# Side-chain replacements in a nanobody against RsfS

The target is the ribosomal silencing factor RsfS, a protein that keeps the ribosomal subunits from joining. The site spans a sheet of strands, a neighbouring helical stretch and nearby loops.

Target sequence: MTEMNKNSSQPVQNDTSAGKDKVRSTELARLAISALEDKKAEDVRVIDIEEVSVLADYFIIATGNNRTQVQAMADEVEMRLGKAGAAPRQIEGYQAANWILLDFGDVIIHLFDAQNRLFYDLERIWKDGTQIDPDAL

Starting nanobody: QVQLVESGGGLVQPGGSLRLSCAASGSVSSLVAMGWYRQAPGEQRESVASMNNRGYTLYADSVKGRFTISRDNAKNTVALQMNSLKPEDTAVYYCHAEEVNFSTRKIYWGQGTQVTVSS

The predicted pose of the binder on its target:
Amino acid sequence: MTEMNKNSSQPVQNDTSAGKDKVRSTELARLAISALEDKKAEDVRVIDIEEVSVLADYFIIATGNNRTQVQAMADEVEMRLGKAGAAPRQIEGYQAANWILLDFGDVIIHLFDAQNRLFYDLERIWKDGTQIDPDAL
Amino acid sequence: QVQLVESGGGLVQPGGSLRLSCAASGSVSSLVAMGWYRQAPGEQRESVASMNNRGYTLYADSVKGRFTISRDNAKNTVALQMNSLKPEDTAVYYCHAEEVNFSTRKIYWGQGTQVTVSS
Repeated sequence: MTEMNKNSSQPVQNDTSAGKDKVRSTELARLAISALEDKKAEDVRVIDIEEVSVLADYFIIATGNNRTQVQAMADEVEMRLGKAGAAPRQIEGYQAANWILLDFGDVIIHLFDAQNRLFYDLERIWKDGTQIDPDAL
Repeated sequence: QVQLVESGGGLVQPGGSLRLSCAASGSVSSLVAMGWYRQAPGEQRESVASMNNRGYTLYADSVKGRFTISRDNAKNTVALQMNSLKPEDTAVYYCHAEEVNFSTRKIYWGQGTQVTVSS
């Protein structure tokens, strides 16, 4: 049973801002997906994790073919979300670019090369989340 | 809260072998990967070998065929068997362990153990 399946007994948590925050986080997720697609990211996966985590709404995973492309994907995401008023709380792994994490709070983005996509298998951790067709978001 | 303790470093001649060991303690059930990085003087820390909690391994090209990573889940220990050592393998070797939560990536590092390959 996930935390998000129960009735919240503490409305000051995510529930107090869920409607507005979800609209905003969906907007940011759409911008991130568009940025990734423009940079030719492969195997873009979008998982709505609101039902399994109070920490974020969306988990986005994508693959680049080489270090330069993975960095370009991260740069484009940061630029577009920045124009929309969202600065990352944290960016990790940019230099090596085998796995870059971009944490925008309610939207978490993981960019991998192909080997590390398979090695970490992060989709397994989020298997209880809701898979979202990136084109339908 | 994961603590990592490395052992097994030392001085060895070219062509020799060493076995590094790293014991993890604390909240180890949440770890998704363990492995080894190394750092030579004046260089950036680089990945050497890693193993995920399902046995999938990654090796740097420079060590493939010479180094073997193994894991003893009952003792929460990862080991690096280093064969056919070369002077360019000289570095401080760091054990690392990685934990991934819903929205975070956390990396734990050991204090490092020196490996010196010299005649």

All structures and binding effects described here come from computation rather than measurement. Numbering is sequential along each chain and follows no antibody scheme.

## CDR2 and the target's helical stretch

Trial 1. With S50E, R54K and E98Q installed, the binder is predicted to be far inferior to the starting design, the initial running best. Originally, in CDR2, Ser50 rests on target Phe119 and Arg54 forms a salt bridge with target Asp121, while CDR3 Glu98 hydrogen-bonds to target Tyr120. The variant has no reliable pose, so its contacts are unknown.

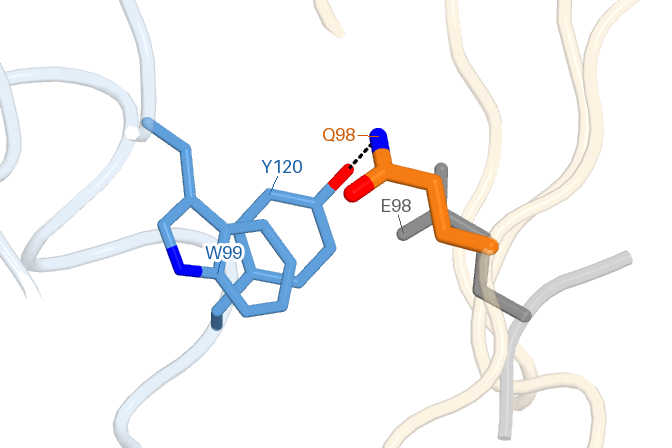
E98Q near target Trp99 and Tyr120, with the old side chain gray, the new one orange and target residues blue. Here and below, any dashes link polar atoms that lie close in one sampled model; the text goes by what most predictions agree on, which may be fewer bonds.

Trial 2. The S50D, N52Q, S103T variant is predicted to bind far less tightly than the running best. Asn52 had bonded to the backbone of target Phe119, and CDR3 Ser103 had touched target Ile108. Again the binder cannot be placed with confidence. Both trials put an acid at position 50, which may sit poorly against an aromatic ring, though neither isolates it.

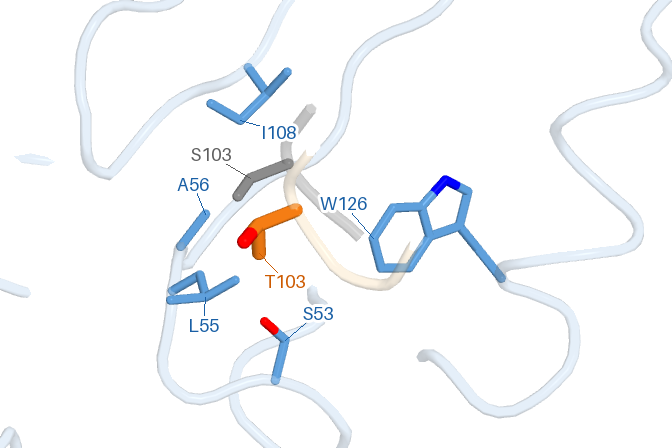
S103T, laid onto the earlier design's pose, near target Ser53, Leu55, Ala56, Ile108 and Trp126.

## CDR3 and the target's sheet

Trial 3. The predicted verdict on E98D, V100F and S103F is improved binding, and all three are carried forward. Asp98 keeps the hydrogen bond to target Tyr120. Val100 met only target Trp99, whereas Phe100 also reaches His110, Leu122 and Ile125. Phe103 adds target Leu55, Ala56 and Trp126 to Ile108. Framework Tyr37 and Gln44 gain hydrogen bonds to target Asn98 and Arg67, respectively. The rings plausibly cover nonpolar surface that smaller side chains left exposed, but the credit cannot be divided.

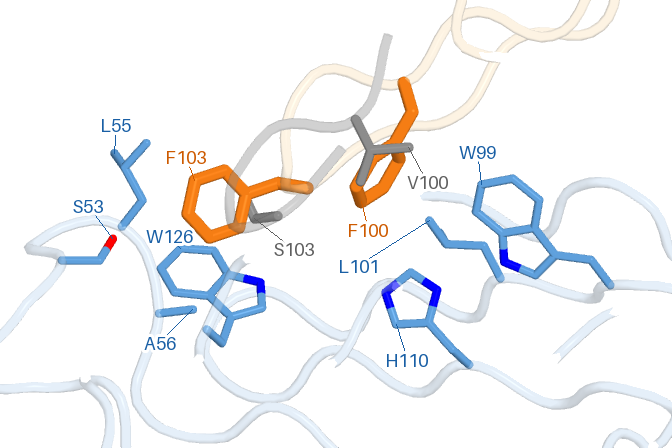
S103F and V100F with target Leu55, Ala56, Trp99, His110 and Trp126.

Trial 4. Incorporating Y56D, F100V and I107R is expected to reduce affinity. CDR2 Asp56 only grazes target Phe119, where tyrosine had packed, and Val100 gives up target His110 and Ile125. CDR3 position 107 trades contact with target Glu92 for a hydrogen bond to Tyr120. Lost packing may outweigh the new bond.

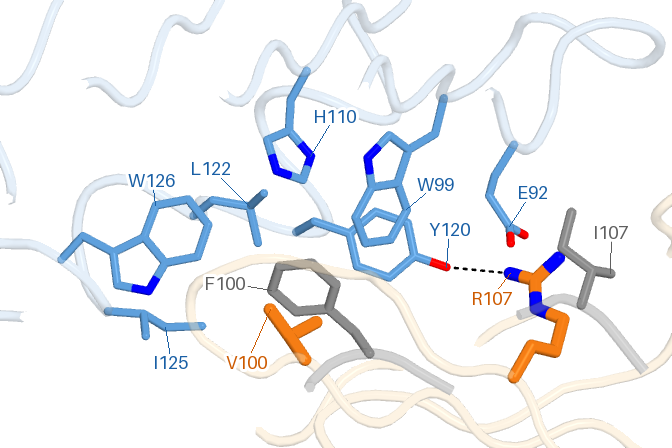
F100V and I107R with target Glu92, Trp99, His110, Tyr120 and Ile125.

Trial 5. Given F100M alone, the binder is predicted to bind worse. Methionine retains target Trp99 and Leu122 but loses His110 and Ile125. Hydrophobicity therefore seems insufficient here, and a broad, flat ring probably fills the space better.

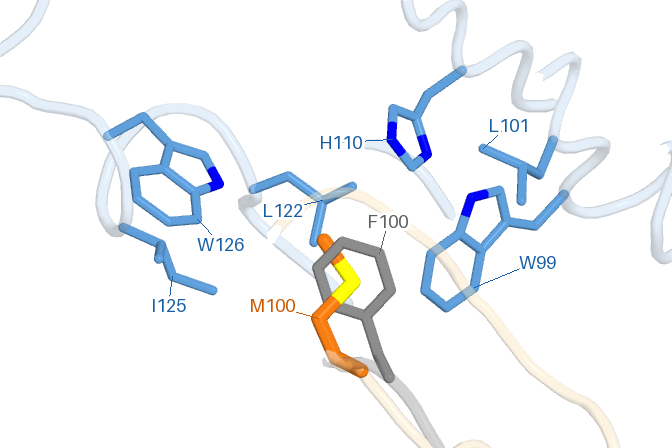
F100M with target Trp99, His110, Leu122 and Ile125.

Trial 6. With R105K installed, the modelled binder is inferior. CDR3 Arg105 lies against target Glu92, Trp99 and Leu101, bonds to the Trp99 backbone, and reaches Gln90 through a backbone hydrogen bond. Lysine loses the Leu101 and Gln90 contacts. Since the charge is unchanged, arginine's flat guanidinium group and longer reach probably matter.

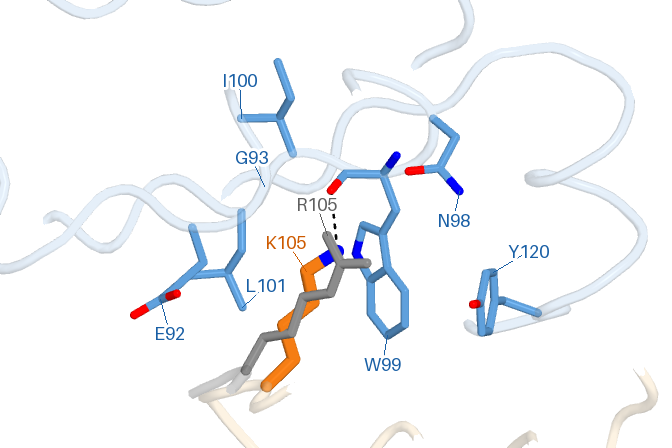
R105K with target Glu92, Trp99 and Leu101.

Trial 7. The R105T variant is computed to bind far less tightly than the running best. The short, branched threonine keeps none of arginine's partners and meets target Phe59 and His110 instead, while binder Phe103 loses target Ala56. The changed partners suggest a displaced loop.

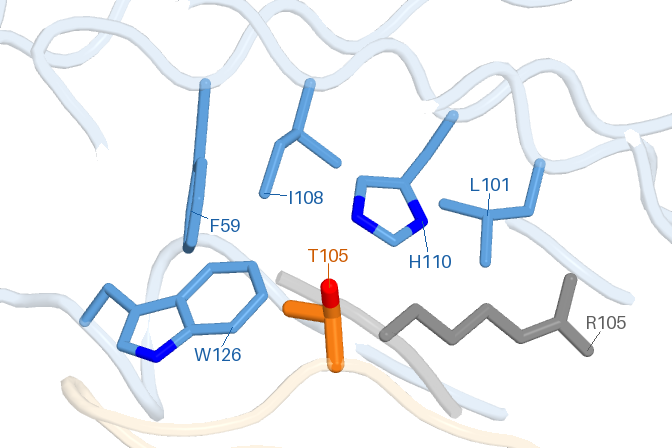
R105T, with the old binder laid onto the new pose, near target Phe59, Leu101 and His110.

## The loops around target Phe119 and Glu92

Trial 8. The predicted verdict on V32S, S50V and L58M is greatly reduced binding. CDR1 Ser32 scarcely reaches target Tyr120, which valine had packed against. Val50 stays on target Phe119, and CDR2 Met58 keeps leucine's partners, target Gln115 and Phe119. Lost nonpolar contact at position 32 may contribute, but the contacts hardly explain so large a drop.

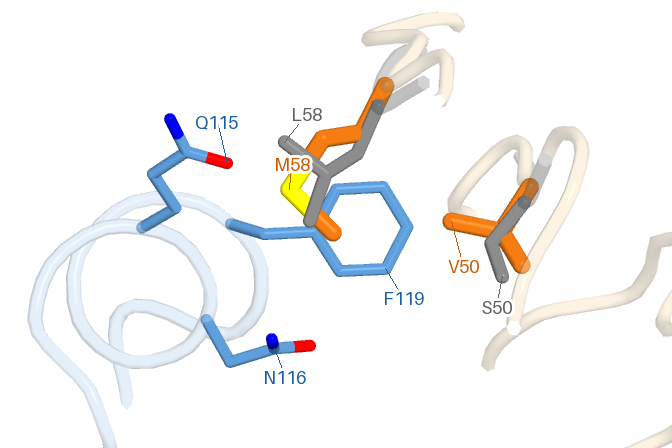
L58M and S50V with target Gln115, Asn116 and Phe119.

Trial 9. Incorporating L58R, F100P and F102L is expected to lower affinity. Arg58 adds a hydrogen bond to target Asn116, but Pro100 loses target His110 and Ile125. CDR3 position 102 keeps target Trp126 and exchanges Ile125 for Phe59 and a backbone hydrogen bond with His110. The pose shifts and the framework bonds from Tyr37 and Gln44 disappear, which may cancel the local gains.

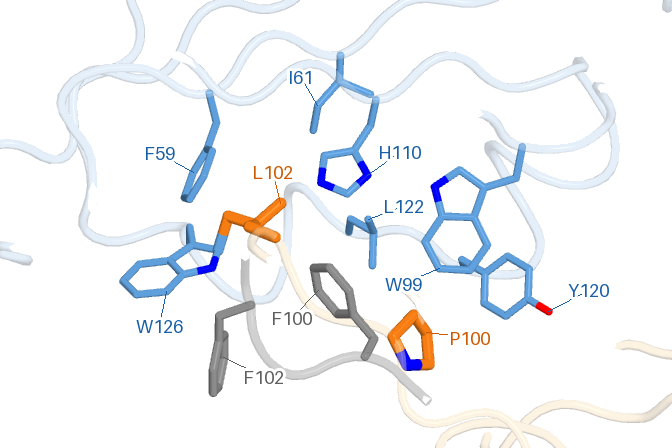
F102L and F100P with target Phe59, Trp99, His110 and Trp126.

Trial 10. If the binder is given I107Q, it is predicted to bind far better, and this becomes the running best. Isoleucine merely rested against target Glu92, whereas glutamine keeps that contact and adds a hydrogen bond. Binder Asp98 also gains contact with target Trp99. An amide that can donate to the carboxylate appears to suit this spot much better than a hydrocarbon.

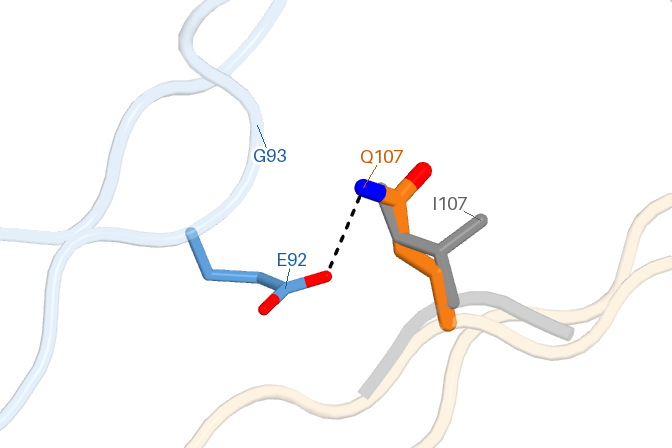
I107Q with target Glu92 and Gly93.

Trial 11. With S50L installed, the binder is predicted to be about equivalent, so serine stays. Both side chains lie against target Phe119. The extra nonpolar bulk seems to be accommodated without finding a new partner.

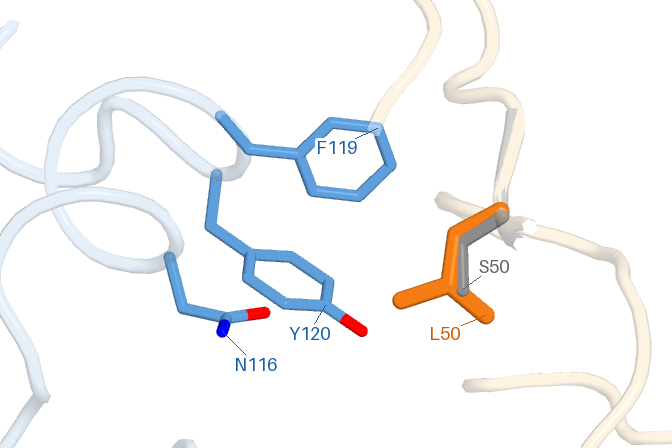
S50L with target Asn116, Phe119 and Tyr120.

Trial 12. The V28T, Y56D, F102D variant is computed to bind more tightly and becomes the running best. CDR1 position 28 has no stable contact before or after. Asp56 largely leaves target Phe119, and Asp102 gives up target Ile125 and Trp126, only brushing Ile108. Binder Arg54 loses its salt bridge. However, binder Phe100 and Phe103 both gain target Phe59, and Phe103 moves from target Leu55 and Ala56 toward Val52. Removing the ring at 102 may let its neighbours settle better, though no replacement is isolated.

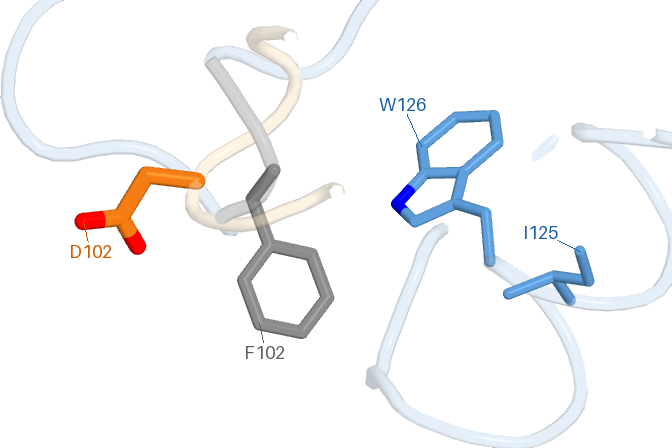
F102D with target Ile125 and Trp126.

## The target's nonpolar patches and their rims

Trial 13. The predicted verdict on M51Y, F103H and Q107K is sharply reduced binding. CDR2 position 51 remains marginal to the interface. Phe103 had nestled among target Ile49, Val52, Ser53, Phe59 and Trp126, with a backbone hydrogen bond to His110. The more polar histidine meets target Leu55 and Ile108 instead. Lys107 loses target Glu92 despite its complementary charge. Either loss could account for the drop.

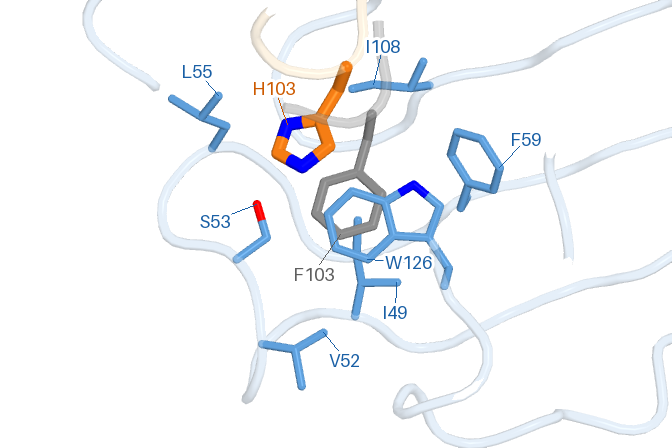
F103H with target Ile49, Val52, Leu55, Phe59, Ile108 and Trp126.

Trial 14. Incorporating D56E is expected to leave affinity about the same, and aspartate is retained. Both acids only skim target Phe119, so their length probably matters little.

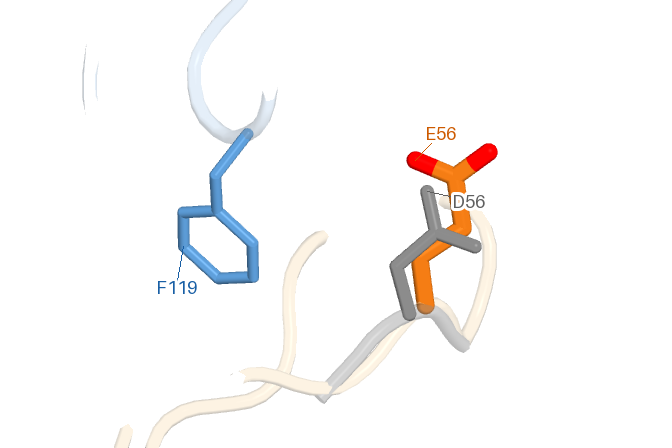
D56E with target Phe119.

Trial 15. Given R54N, T104V and R105Y, the binder is expected to bind far worse. Asn54 loses arginine's hydrogen bond to the target Phe119 backbone. CDR3 Val104 keeps target Ile108 and adds Leu101, and Tyr105 preserves arginine's contacts. Binder Gln107, however, loses a hydrogen bond to target Glu92. The lost bonds, or the removal of positive charge beside Glu92, may be responsible.

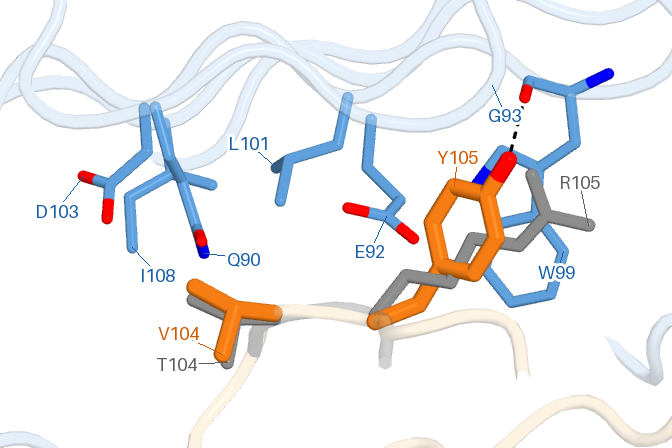
R105Y and T104V with target Glu92, Trp99, Leu101 and Ile108.

Trial 16. With N52Y, F103Y and Q107S installed, the modelled binder is far inferior. Tyr103 keeps phenylalanine's contacts. Tyr52 swaps the bond to the target Phe119 backbone for one to Asn116 and adds contact with Tyr120, while binder Ala33 and Ser50 come away from Phe119. Ser107 still bonds to target Glu92 but loses the packing and backbone bond there. Crowding at 52 and short reach at 107 are plausible causes, and the binder's restored Arg54 salt bridge does not appear to compensate.

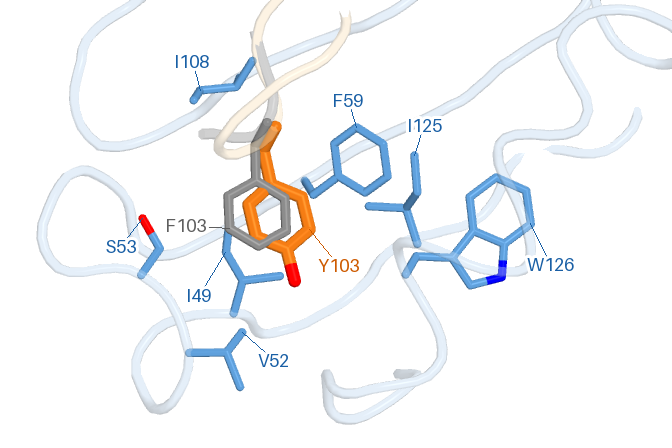
F103Y with target Ile49, Val52, Ser53, Phe59 and Trp126.

Trial 17. The T57S, D98S, F100H variant is predicted to bind far less tightly than the running best. CDR2 position 57 stays peripheral. Ser98 loses the hydrogen bond to target Tyr120 and most contact with it and Trp99. His100 keeps target Trp99 and Leu122 but loses Phe59 and His110, and binder Phe103 slips off target Val52. The smaller side chains at 98 and 100 probably loosen CDR3.

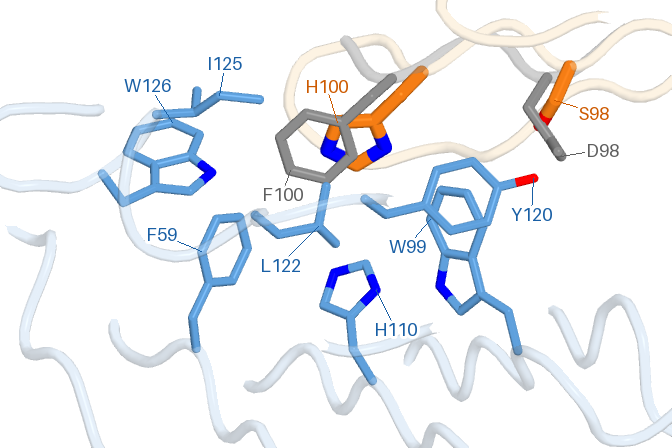
F100H and D98S with target Phe59, Trp99, His110, Tyr120 and Leu122.

Trial 18. The predicted verdict on L58F is reduced binding. Leucine contacts target Gln115, Asn116 and Phe119, and phenylalanine loses Asn116. The rigid ring may fit this helical surface less closely.

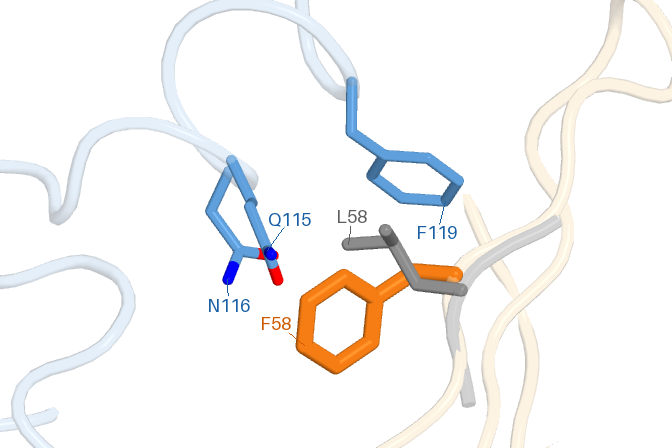
L58F with target Gln115, Asn116 and Phe119.

## The complete interface

The overall best is the design from trial 12, carrying V28T, Y56D, E98D, V100F, F102D, S103F and I107Q. It is predicted to bind far better than the starting design, and its modelled interface is confident.

Final sequence: QVQLVESGGGLVQPGGSLRLSCAASGSTSSLVAMGWYRQAPGEQRESVASMNNRGDTLYADSVKGRFTISRDNAKNTVALQMNSLKPEDTAVYYCHADEFNDFTRKQYWGQGTQVTVSS

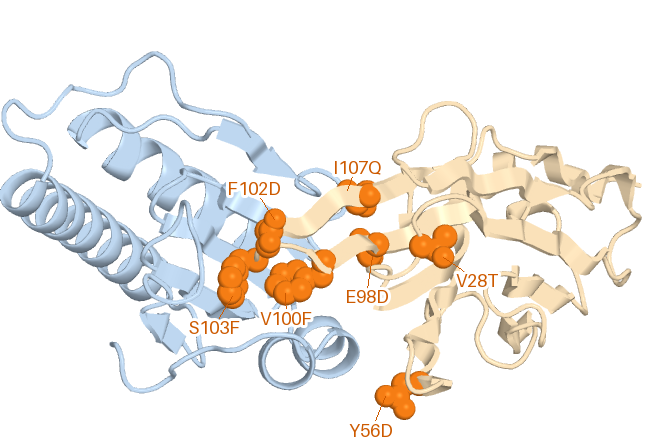
The whole final complex, with the target pale blue, the binder pale orange and side chains that differ from the start as orange spheres.

The predictions favor phenylalanine at binder position 100, against target Phe59, Trp99, His110 and Leu122, and at 103, among target Ile49, Val52, Phe59 and Trp126. Beside target Glu92 they favor arginine at 105 and a hydrogen-bonding glutamine at 107. Single replacements support the choices at 100, 105 and 107, whereas the evidence for Phe103, and for Asp98 bonding to target Tyr120, comes from combined changes.

Around target Phe119, the favored design uses Asn52 and Arg54 to bond to the backbone, leucine at 58 for packing, and serine or leucine at 50. Position 56 accepts either acid, and 102 does not appear to need a ring. The predictions argue against methionine at 100, lysine or threonine at 105 and phenylalanine at 58. Less certainly, they also argue against smaller side chains at 100, histidine at 103 and an acid at 50.